# A minibinder against a *Salinimicrobium gaetbulicola* acyltransferase

The binder covers a helix and the following loop near the N-terminus of an acyltransferase from *Salinimicrobium gaetbulicola*. The helix presents aromatic and aliphatic side chains alongside polar ones, and the loop offers backbone groups for hydrogen bonding.

Target sequence: MIKRGVRLFLRYVRAIERRFSQFFISLQLEKNGSGFRCDQNVTIYEGENVKIGMNNVFNNGVIIQSCEGAKINLGDNVTLSYGVKIITGNLSVQSLDNSNKRSHISNSIKIGNNVWIGANALILPGVEIADNIIIGAGSIVNKSLSESNYIYAGNPARRIKYLKR

Starting binder: MEELEKKMIEQFKLQYPDDFKNSNDPDVKRIREIVSKGELSSEDLSEAAEAILIYMFKKDFGLLDN

Here is the predicted structure of the unmutated complex.
Amino acid sequence: MIKRGVRLFLRYVRAIERRFSQFFISLQLEKNGSGFRCDQNVTIYEGENVKIGMNNVFNNGVIIQSCEGAKINLGDNVTLSYGVKIITGNLSVQSLDNSNKRSHISNSIKIGNNVWIGANALILPGVEIADNIIIGAGSIVNKSLSESNYIYAGNPARRIKYLKR
Amino acid sequence: MEELEKKMIEQFKLQYPDDFKNSNDPDVKRIREIVSKGELSSEDLSEAAEAILIYMFKKDFGLLDN
């Protein structure tokens, strides 16, 4: 009885945390469409450079990092599974040669419509992902994925299988 | 400041559209009344933002009147 009451209370608290997180995360974005769902523990850097379409889902642990004015644009029906990271910033090679300051290169990222990005996948700077793509969990996407209707996976991510409709 | 409150109103309409249209809750009625004015003062924006937060709290804690 007592343990059941504690579980119900904790579920209630998590629901409240998620709704407030979703509302406040949406305030950080440049623009978002209807149907946005967002778990707690989502982090957005420079969200004024981030636009998302309709029916997007950000699961727990997602990080979206825009920096140096780079843009991150997501289309409609994009699901970011647990722990997915989308990162526009990188160190320049010249930073290794210089004792003064680190410098950064930043490249925009674009993700199309109907894209499912598996848990803990990493999307690197400058990547463009076409429509109707599934990215396998744990994948490292370091090059654009231009062929729709495929599953991509691996490190680095490569085309794996055609999606049947 | 005022930019934030304006965005809160837009997100409320986007994320709670049925409530915005149909709720009889006093805070939602106040939000609708304020939004209907067209040109909103700094006090209007602050009042609407507060009403949004109060309503979200009441809804989440099951404190809404039927």
């Amino acid at each position: 009885m007592i343990k059941r009451g504690v579980r119900l209370f904790l579920r209630y608290v998590r629901a409240i945390e998620r709704r407030f997180s979703q509302f406040f995360i949406s305030l950080q974005l440049e623009k978002n469409g209807s149907g946005f769902r967002c778990d707690q523990n989502v982090t957005i850097y420079e969200g004024e450079n981030v636009k998302i379409g309709m029916n997007n889902v950000f699961n727990n642990g997602v990080i979206i990092q825009s920096c140096e004015g780079a843009k991150i644009n997501l289309g409609d029906n994009v699901t970011l599974s647990y722990g997915v990271k989308i990162i526009t910033g990188n160190l320049s090679v010249q930073s290794l040669d210089n004792s003064n300051k680190r410098s950064h290169i930043s490249n925009s990222i674009k993700i199309g419509n109907n894209v499912w990005i598996g848990a803990n996948a990493l999307i690197l700077p400058g990547v463009e992902i076409a429509d109707n793509i599934i990215i396998g969990a744990g994948s490292i996407v370091n090059k654009s994925l231009s062929e729709s209707n495929y599953i991509y996976a691996g490190n680095p991510a490569r085309r794996i299988k055609y999606l049947k409709r | 400041m005022e930019e934030l409150e304006k965005k809160m109103i837009e997100q409320f309409k986007l994320q709670y559209p049925d409530d915005f249209k149909n709720s009889n809750d006093p805070d939602v009625k106040r939000i609708r009344e304020i939004v209907s004015k067209g040109e909103l003062s700094s006090e209007d924006l602050s009042e609407a933002a507060e009403a949004i937060l109060i309503y979200m709290f009441k809804k989440d804690f099951g404190l809404l009147d039927n």

From the binder's first helix, Lys7, Met8, Gln11, Leu14 and Gln15 meet the target between Gln22 and Ser34. From its fourth, Ile52, Met56, Asp60 and Phe61 cover target Tyr12, Ile16, Arg19, Phe20 and Phe23.

All structures and binding outcomes are computed predictions, untested by experiment. Each design is compared with the baseline, the best design so far, and all substitutions are in the binder.

## Aspartate 60 to serine, leucine 64 to valine

These substitutions are a predicted gain for binding and are carried forward. Ser60 trades aspartate's salt bridge with target Arg19 for a hydrogen bond and loses a backbone hydrogen bond to target Tyr12. The arginine also gains binder Tyr16, Met56 and Lys59 as partners, which may compensate. Loop position 64 makes no steady target contact before or after.

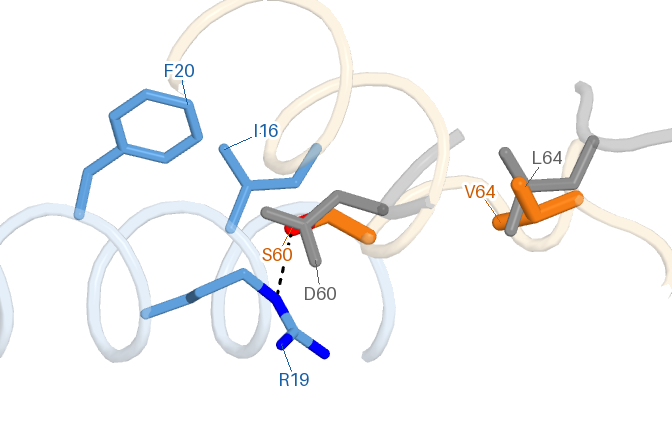
Aspartate 60 to serine and leucine 64 to valine (old side chains gray, new orange), with target Ile16, Arg19 and Phe20 (blue). Dashes in these pictures mark polar contacts in a single prediction; the text follows the consensus of the predictions, so the two can differ.

## Tyrosine 16 to leucine, lysine 59 to arginine

This pair is predicted to weaken binding greatly, and no reliable complex emerges. Both original residues touch target Arg19. Leucine cannot supply the loop tyrosine's hydrogen bond, and a second guanidinium may fit poorly beside the target's.

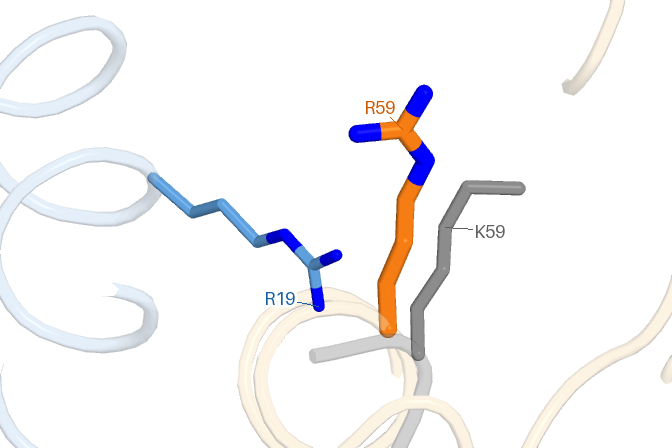
Lysine 59 to arginine, with target Arg19.

## Leucine 14 to lysine, serine 60 to tyrosine

Together these sharply weaken modelled binding, leaving the binder's placement uncertain. Lysine brings charge where leucine rests against target Gly33 and Ser34, while tyrosine may crowd target Ile16 and Arg19.

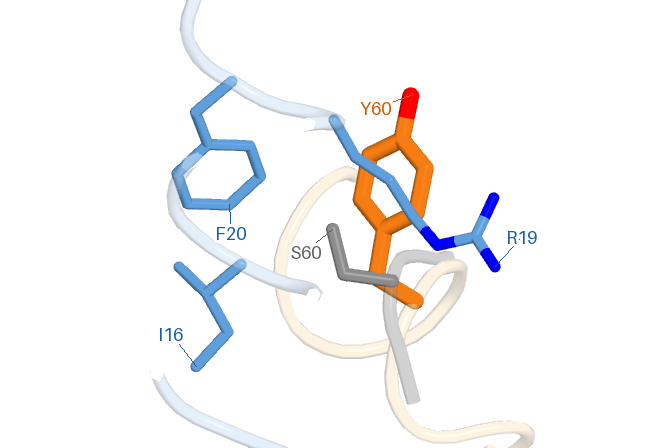
Serine 60 to tyrosine, with target Ile16, Arg19 and Phe20.

## Phenylalanine 12 to isoleucine, glutamine 15 to glutamate, tyrosine 16 to glutamine, isoleucine 52 to leucine

This design is expected to bind far less strongly than the baseline, and has no dependable pose. Binder Gln15 hydrogen-bonds to target Gln22 and Ser26, so glutamate's lack of a donor is one possible cause. The other substitutions alter neighbours of target Arg19 and Phe23.

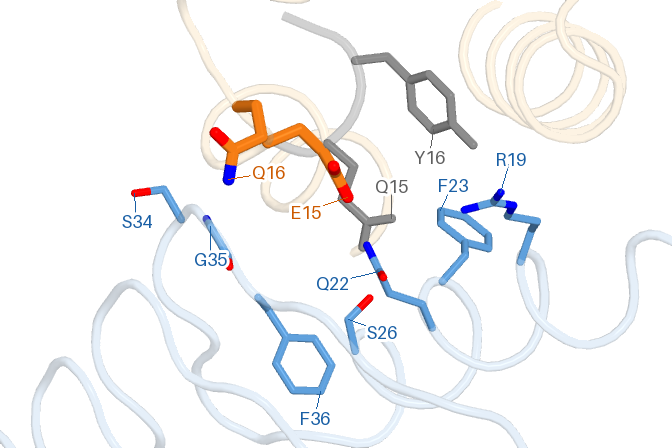
Glutamine 15 to glutamate and tyrosine 16 to glutamine, with target Arg19, Gln22 and Ser26.

## Methionine 56 to isoleucine, lysine 59 to tyrosine, phenylalanine 61 to leucine

This fourth-helix trio is a computed gain for binding and joins the baseline. Ile56 keeps contact with target Phe20 and Phe23, Tyr59 lies against target Arg19, and Leu61 reaches target Tyr12 as well as Ile16. The arginine loses its hydrogen bonds to binder Tyr16 and Ser60, but may favor an aromatic neighbour over a positively charged lysine.

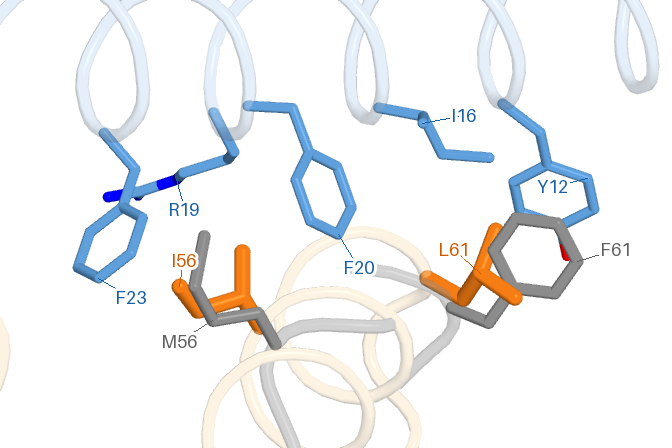
Methionine 56 to isoleucine and phenylalanine 61 to leucine, with target Tyr12, Ile16, Phe20 and Phe23.

## Glutamine 11 to methionine, phenylalanine 12 to threonine, tyrosine 59 to glycine

The calculations predict much weaker binding and cannot place the binder with confidence. Methionine cannot reproduce glutamine's hydrogen bonds to target Ser26 and Asn32. Glycine removes the ring beside target Arg19 and may loosen the fourth helix.

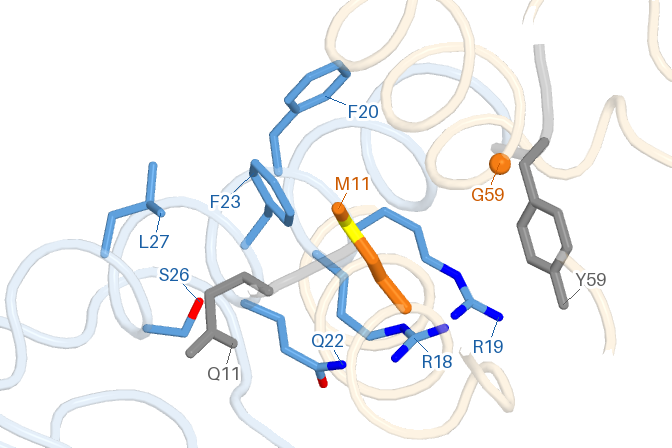
Glutamine 11 to methionine and tyrosine 59 to glycine, overlaid on the earlier pose, with target Arg19, Phe23 and Ser26.

## Leucine 14 to glutamate, glutamine 15 to histidine, phenylalanine 57 to glycine

These substitutions severely weaken predicted binding, with no convincing complex. Glycine deletes a ring that covers target Ile16 and Phe20, while the first-helix changes may disturb the fit from target Gln22 to Ser34.

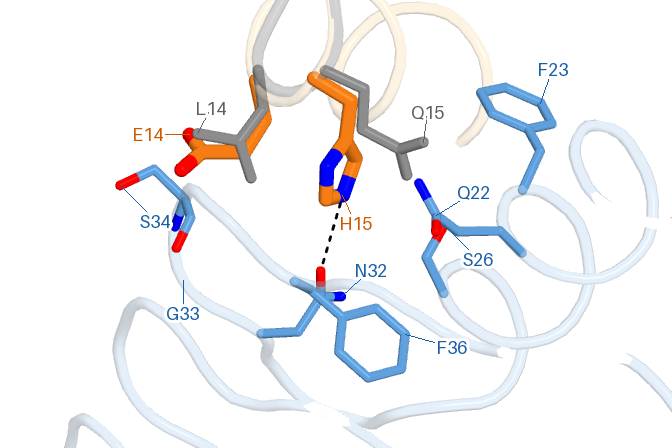
Glutamine 15 to histidine and leucine 14 to glutamate, with target Gln22, Ser26, Gly33 and Ser34.

## Leucine 14 to tyrosine, isoleucine 56 to methionine

As modelled, this design binds far less strongly than the baseline. Tyr14 hydrogen-bonds to the backbone of target Gly33 and Ser34, and Met56 adds contact with target Arg19. However, binder Lys7 and Met8 no longer pack against target Leu27, and Lys7 loses its bond to the target's Leu29 backbone. Accommodating the tyrosine may shift the first helix.

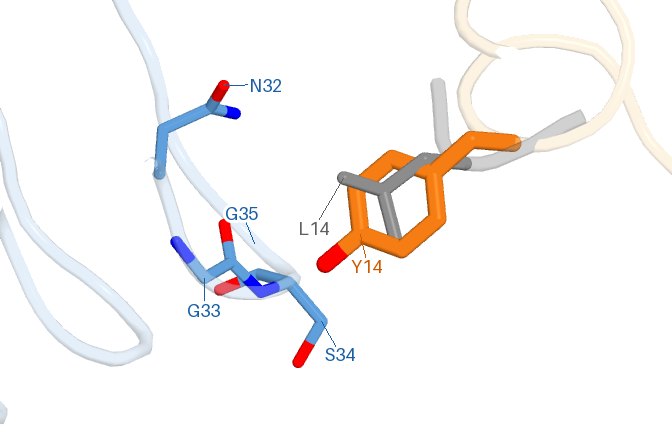
Leucine 14 to tyrosine, with target Asn32 through Gly35.

## Phenylalanine 12 to valine, leucine 14 to tyrosine, isoleucine 52 to methionine, phenylalanine 57 to tyrosine

This set is a large predicted loss for binding and yields no trustworthy pose. Tyrosine again adds bulk by the target loop, position 57 brings a hydroxyl toward nonpolar target Ile16 and Phe20, and the remaining changes border target Phe23. Any could contribute.

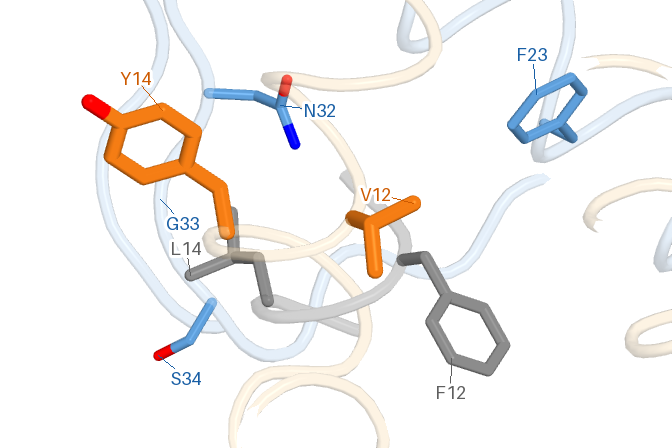
Leucine 14 to tyrosine and phenylalanine 12 to valine, with target Phe23 and Asn32 through Ser34.

## Methionine 8 to phenylalanine, serine 60 to glutamate

The pair is predicted to weaken binding markedly. Phe8 retains contact with target Phe23 and Leu27, and Glu60 forms a salt bridge with target Arg19. Meanwhile binder Tyr59 leaves that arginine and binder Phe57 leaves target Ile16, suggesting that the charge pair comes at the expense of packing.

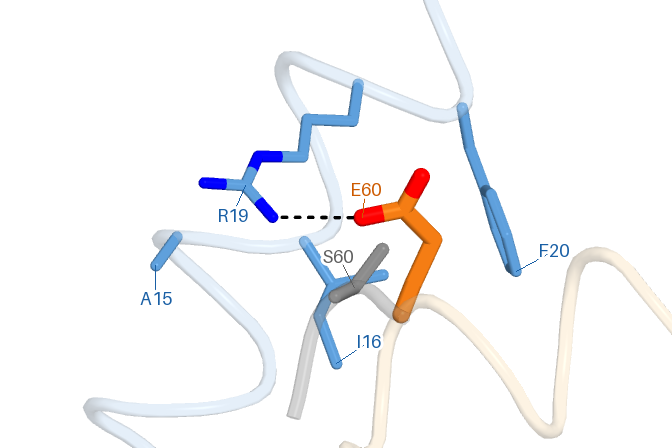
Serine 60 to glutamate, with target Ile16, Arg19 and Phe20.

## Lysine 13 to isoleucine, valine 28 to alanine, glutamate 50 to alanine, leucine 61 to valine

These substitutions improve computed binding and are retained. Only position 61 steadily touches the target, still at Tyr12 and Ile16. Binder Leu53 gains contact with target Phe20, and binder Ile56 with target Arg19. The smaller valine may let the fourth helix settle closer, though the other changes could act through the fold.

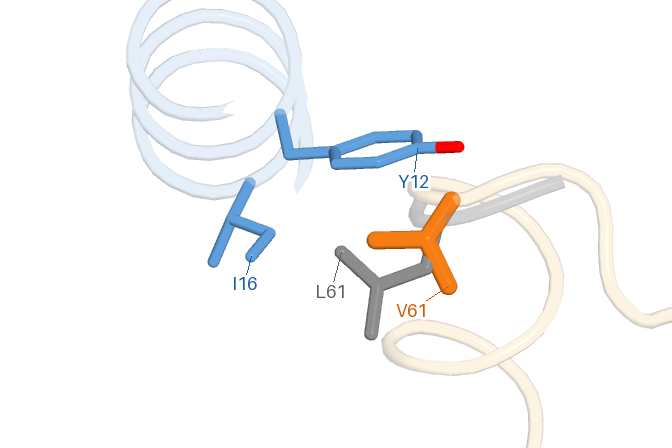
Leucine 61 to valine, with target Tyr12 and Ile16.

## Isoleucine 56 to leucine, tyrosine 59 to lysine

This design is expected to bind less strongly than the baseline. Both positions keep their partners, but lysine returns a like charge beside target Arg19. Binder Gln15 also switches its hydrogen bonds from target Gln22 and Ser26 to the backbone of Gly33 and Phe36. Either effect might matter.

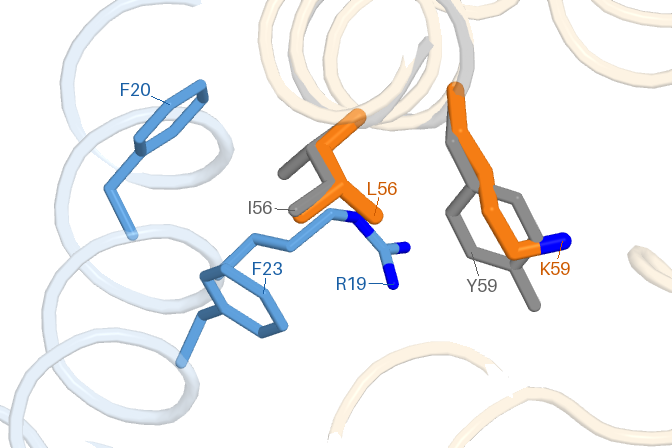
Isoleucine 56 to leucine and tyrosine 59 to lysine, with target Arg19, Phe20 and Phe23.

## Leucine 4 to isoleucine, glutamine 11 to arginine, phenylalanine 57 to glutamate

The combination is a heavy loss for predicted binding. Arg11 bonds to the backbone of target Ser26, Leu29 and Glu30 but gives up contact with Phe23. Glu57 loses target Ile16 and puts charge against Phe20, probably at a desolvation cost. Position 4 loses a glancing contact with target Leu27.

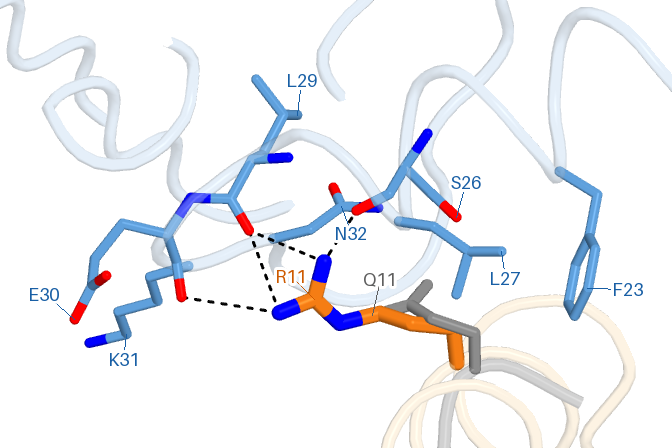
Glutamine 11 to arginine, with target Ser26, Leu29, Glu30 and Asn32.

## Methionine 8 to lysine, leucine 14 to tyrosine, serine 60 to aspartate

The calculations predict far weaker binding, without a credible bound arrangement. Lysine probably suits nonpolar target Phe23 and Leu27 poorly, although added bulk at the target loop and the restored acid near target Arg19 may share responsibility.

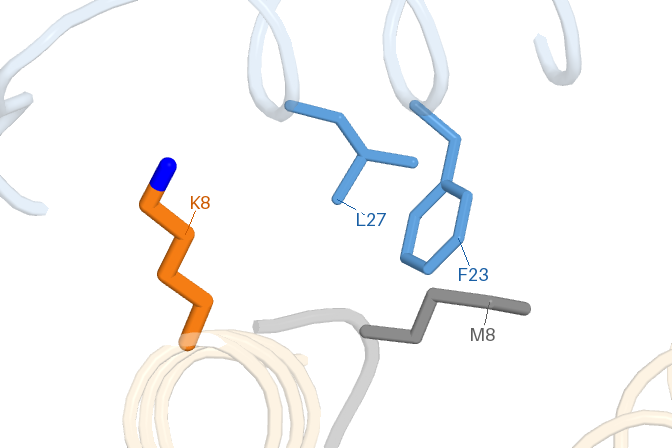
Methionine 8 to lysine, overlaid on the earlier pose, with target Phe23 and Leu27.

## Leucine 14 to isoleucine, phenylalanine 20 to tyrosine

These substitutions have essentially no effect on predicted binding, and the baseline stands. Ile14 loses target Asn32 but still covers Gly33 and Ser34, so a similar aliphatic shape appears tolerable. Binder position 20, in the second helix, makes no steady target contact.

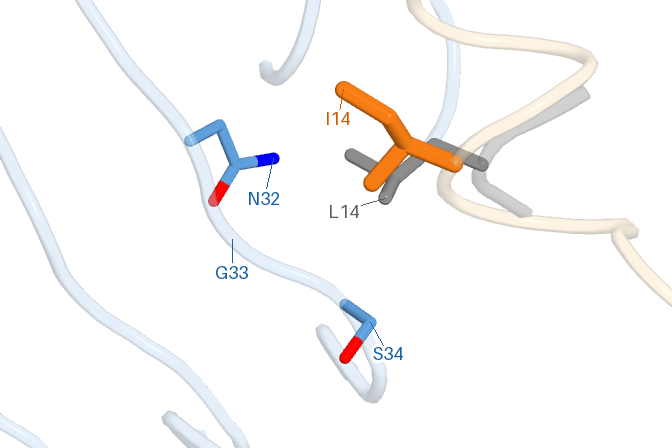
Leucine 14 to isoleucine, with target Asn32, Gly33 and Ser34.

## Phenylalanine 12 to tyrosine, leucine 14 to glutamine, leucine 53 to tyrosine, tyrosine 59 to isoleucine

As modelled, this design binds much less strongly than the baseline, and its pose is unresolved. Tyrosine may be too large where binder Leu53 meets target Phe20 and Phe24, and isoleucine removes the aromatic face beside target Arg19.

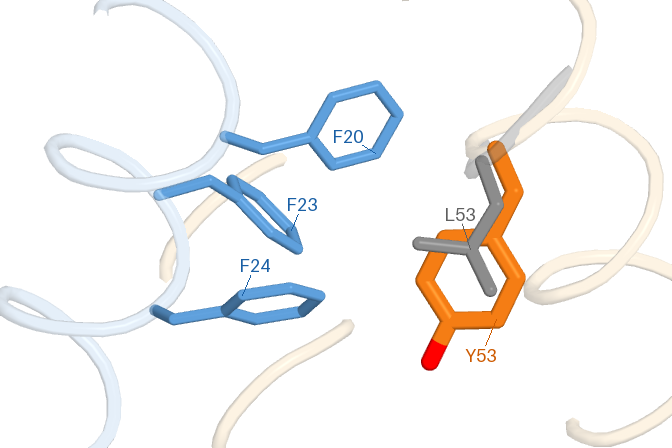
Leucine 53 to tyrosine, overlaid on the earlier pose, with target Phe20, Phe23 and Phe24.

## Glutamine 11 to tyrosine, glutamine 15 to methionine, tyrosine 59 to tryptophan

This trio is a large computed loss for binding, with no reliable placement. It removes the amides that hydrogen-bond to target Gln22, Ser26 and Asn32, plausibly leaving those groups unsatisfied, and enlarges the ring at target Arg19.

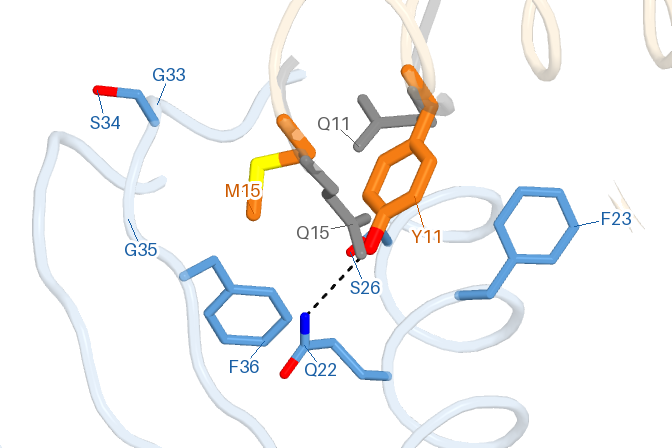
Glutamine 11 to tyrosine and glutamine 15 to methionine, with target Gln22, Phe23 and Ser26.

## Glutamate 2 to aspartate, valine 61 to leucine

This pair is predicted to weaken binding greatly. Leu61 touches target Tyr12 and Ile16 as valine does, and position 2 stays off the interface. Binder Gln15 loses its hydrogen bond to target Gln22, but the contacts do not explain so large a loss.

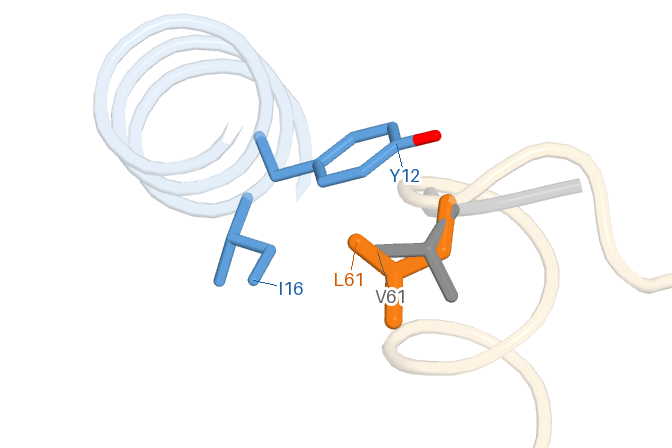
Valine 61 to leucine, with target Tyr12 and Ile16.

## Leucine 4 to phenylalanine, methionine 8 to leucine, phenylalanine 12 to tyrosine

These substitutions sharply weaken modelled binding, and no well-defined complex results. All lie in the first helix near target Phe23 or Leu27 and remain largely hydrophobic, which suggests that shape matters here too.

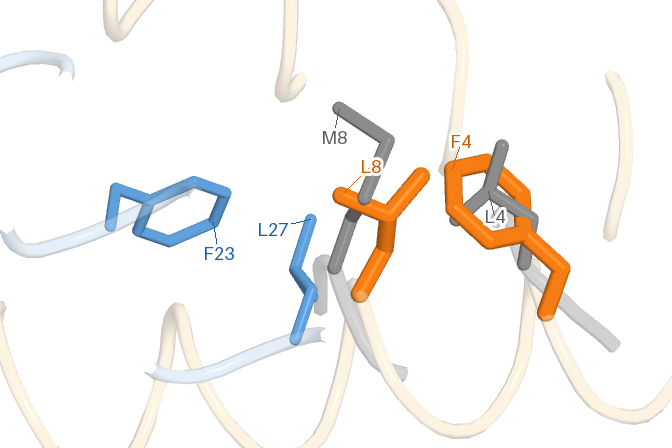
Methionine 8 to leucine and leucine 4 to phenylalanine, with target Phe23 and Leu27.

## What the target wants from a binder

The best design combines Ile13, Ala28, Ala50, Ile56, Tyr59, Ser60, Val61 and Val64. It is predicted to bind far better than the starting binder, with a confidently modelled interface.

Final binder: MEELEKKMIEQFILQYPDDFKNSNDPDAKRIREIVSKGELSSEDLSEAAAAILIYIFKYSVGLVDN

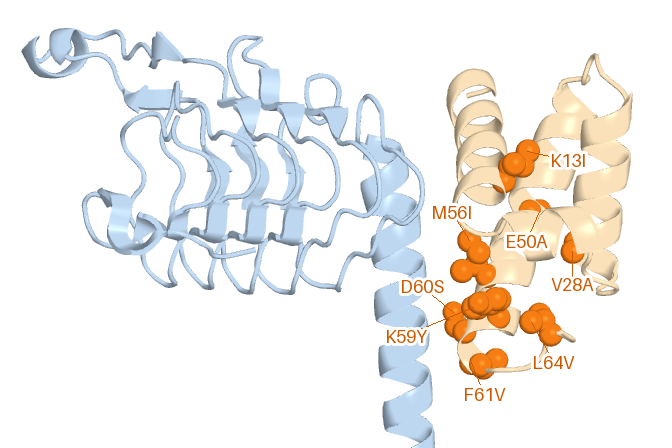
The final complex, with the target pale blue, the binder pale orange and side chains that differ from the start as orange spheres.

Because substitutions always come in groups, preferences at single positions are inferences. On the binder's first helix, the predictions favor Lys7 bonding to the backbone of target Leu27 and Leu29, and flexible, nonpolar Met8 against target Phe23 and Leu27. They favor amides at 11 and 15 for target Gln22, Ser26 and Asn32, and leucine or isoleucine at 14 against the target loop.

On the fourth helix, they favor hydrophobic Ile52, Leu53, Ile56 and Phe57 over target Ile16, Phe20, Phe23 and Phe24, with compact Val61 at target Tyr12 and Ile16. Target Arg19 appears best served by tyrosine at 59 and a small, neutral residue at 60.

The predictions disfavor designs that put charge on the hydrophobic patch, glycine in the fourth helix or bulky rings at 14 and 60, as well as those that gain a hydrogen bond or salt bridge while surrendering packing against target Ile16 or Leu27.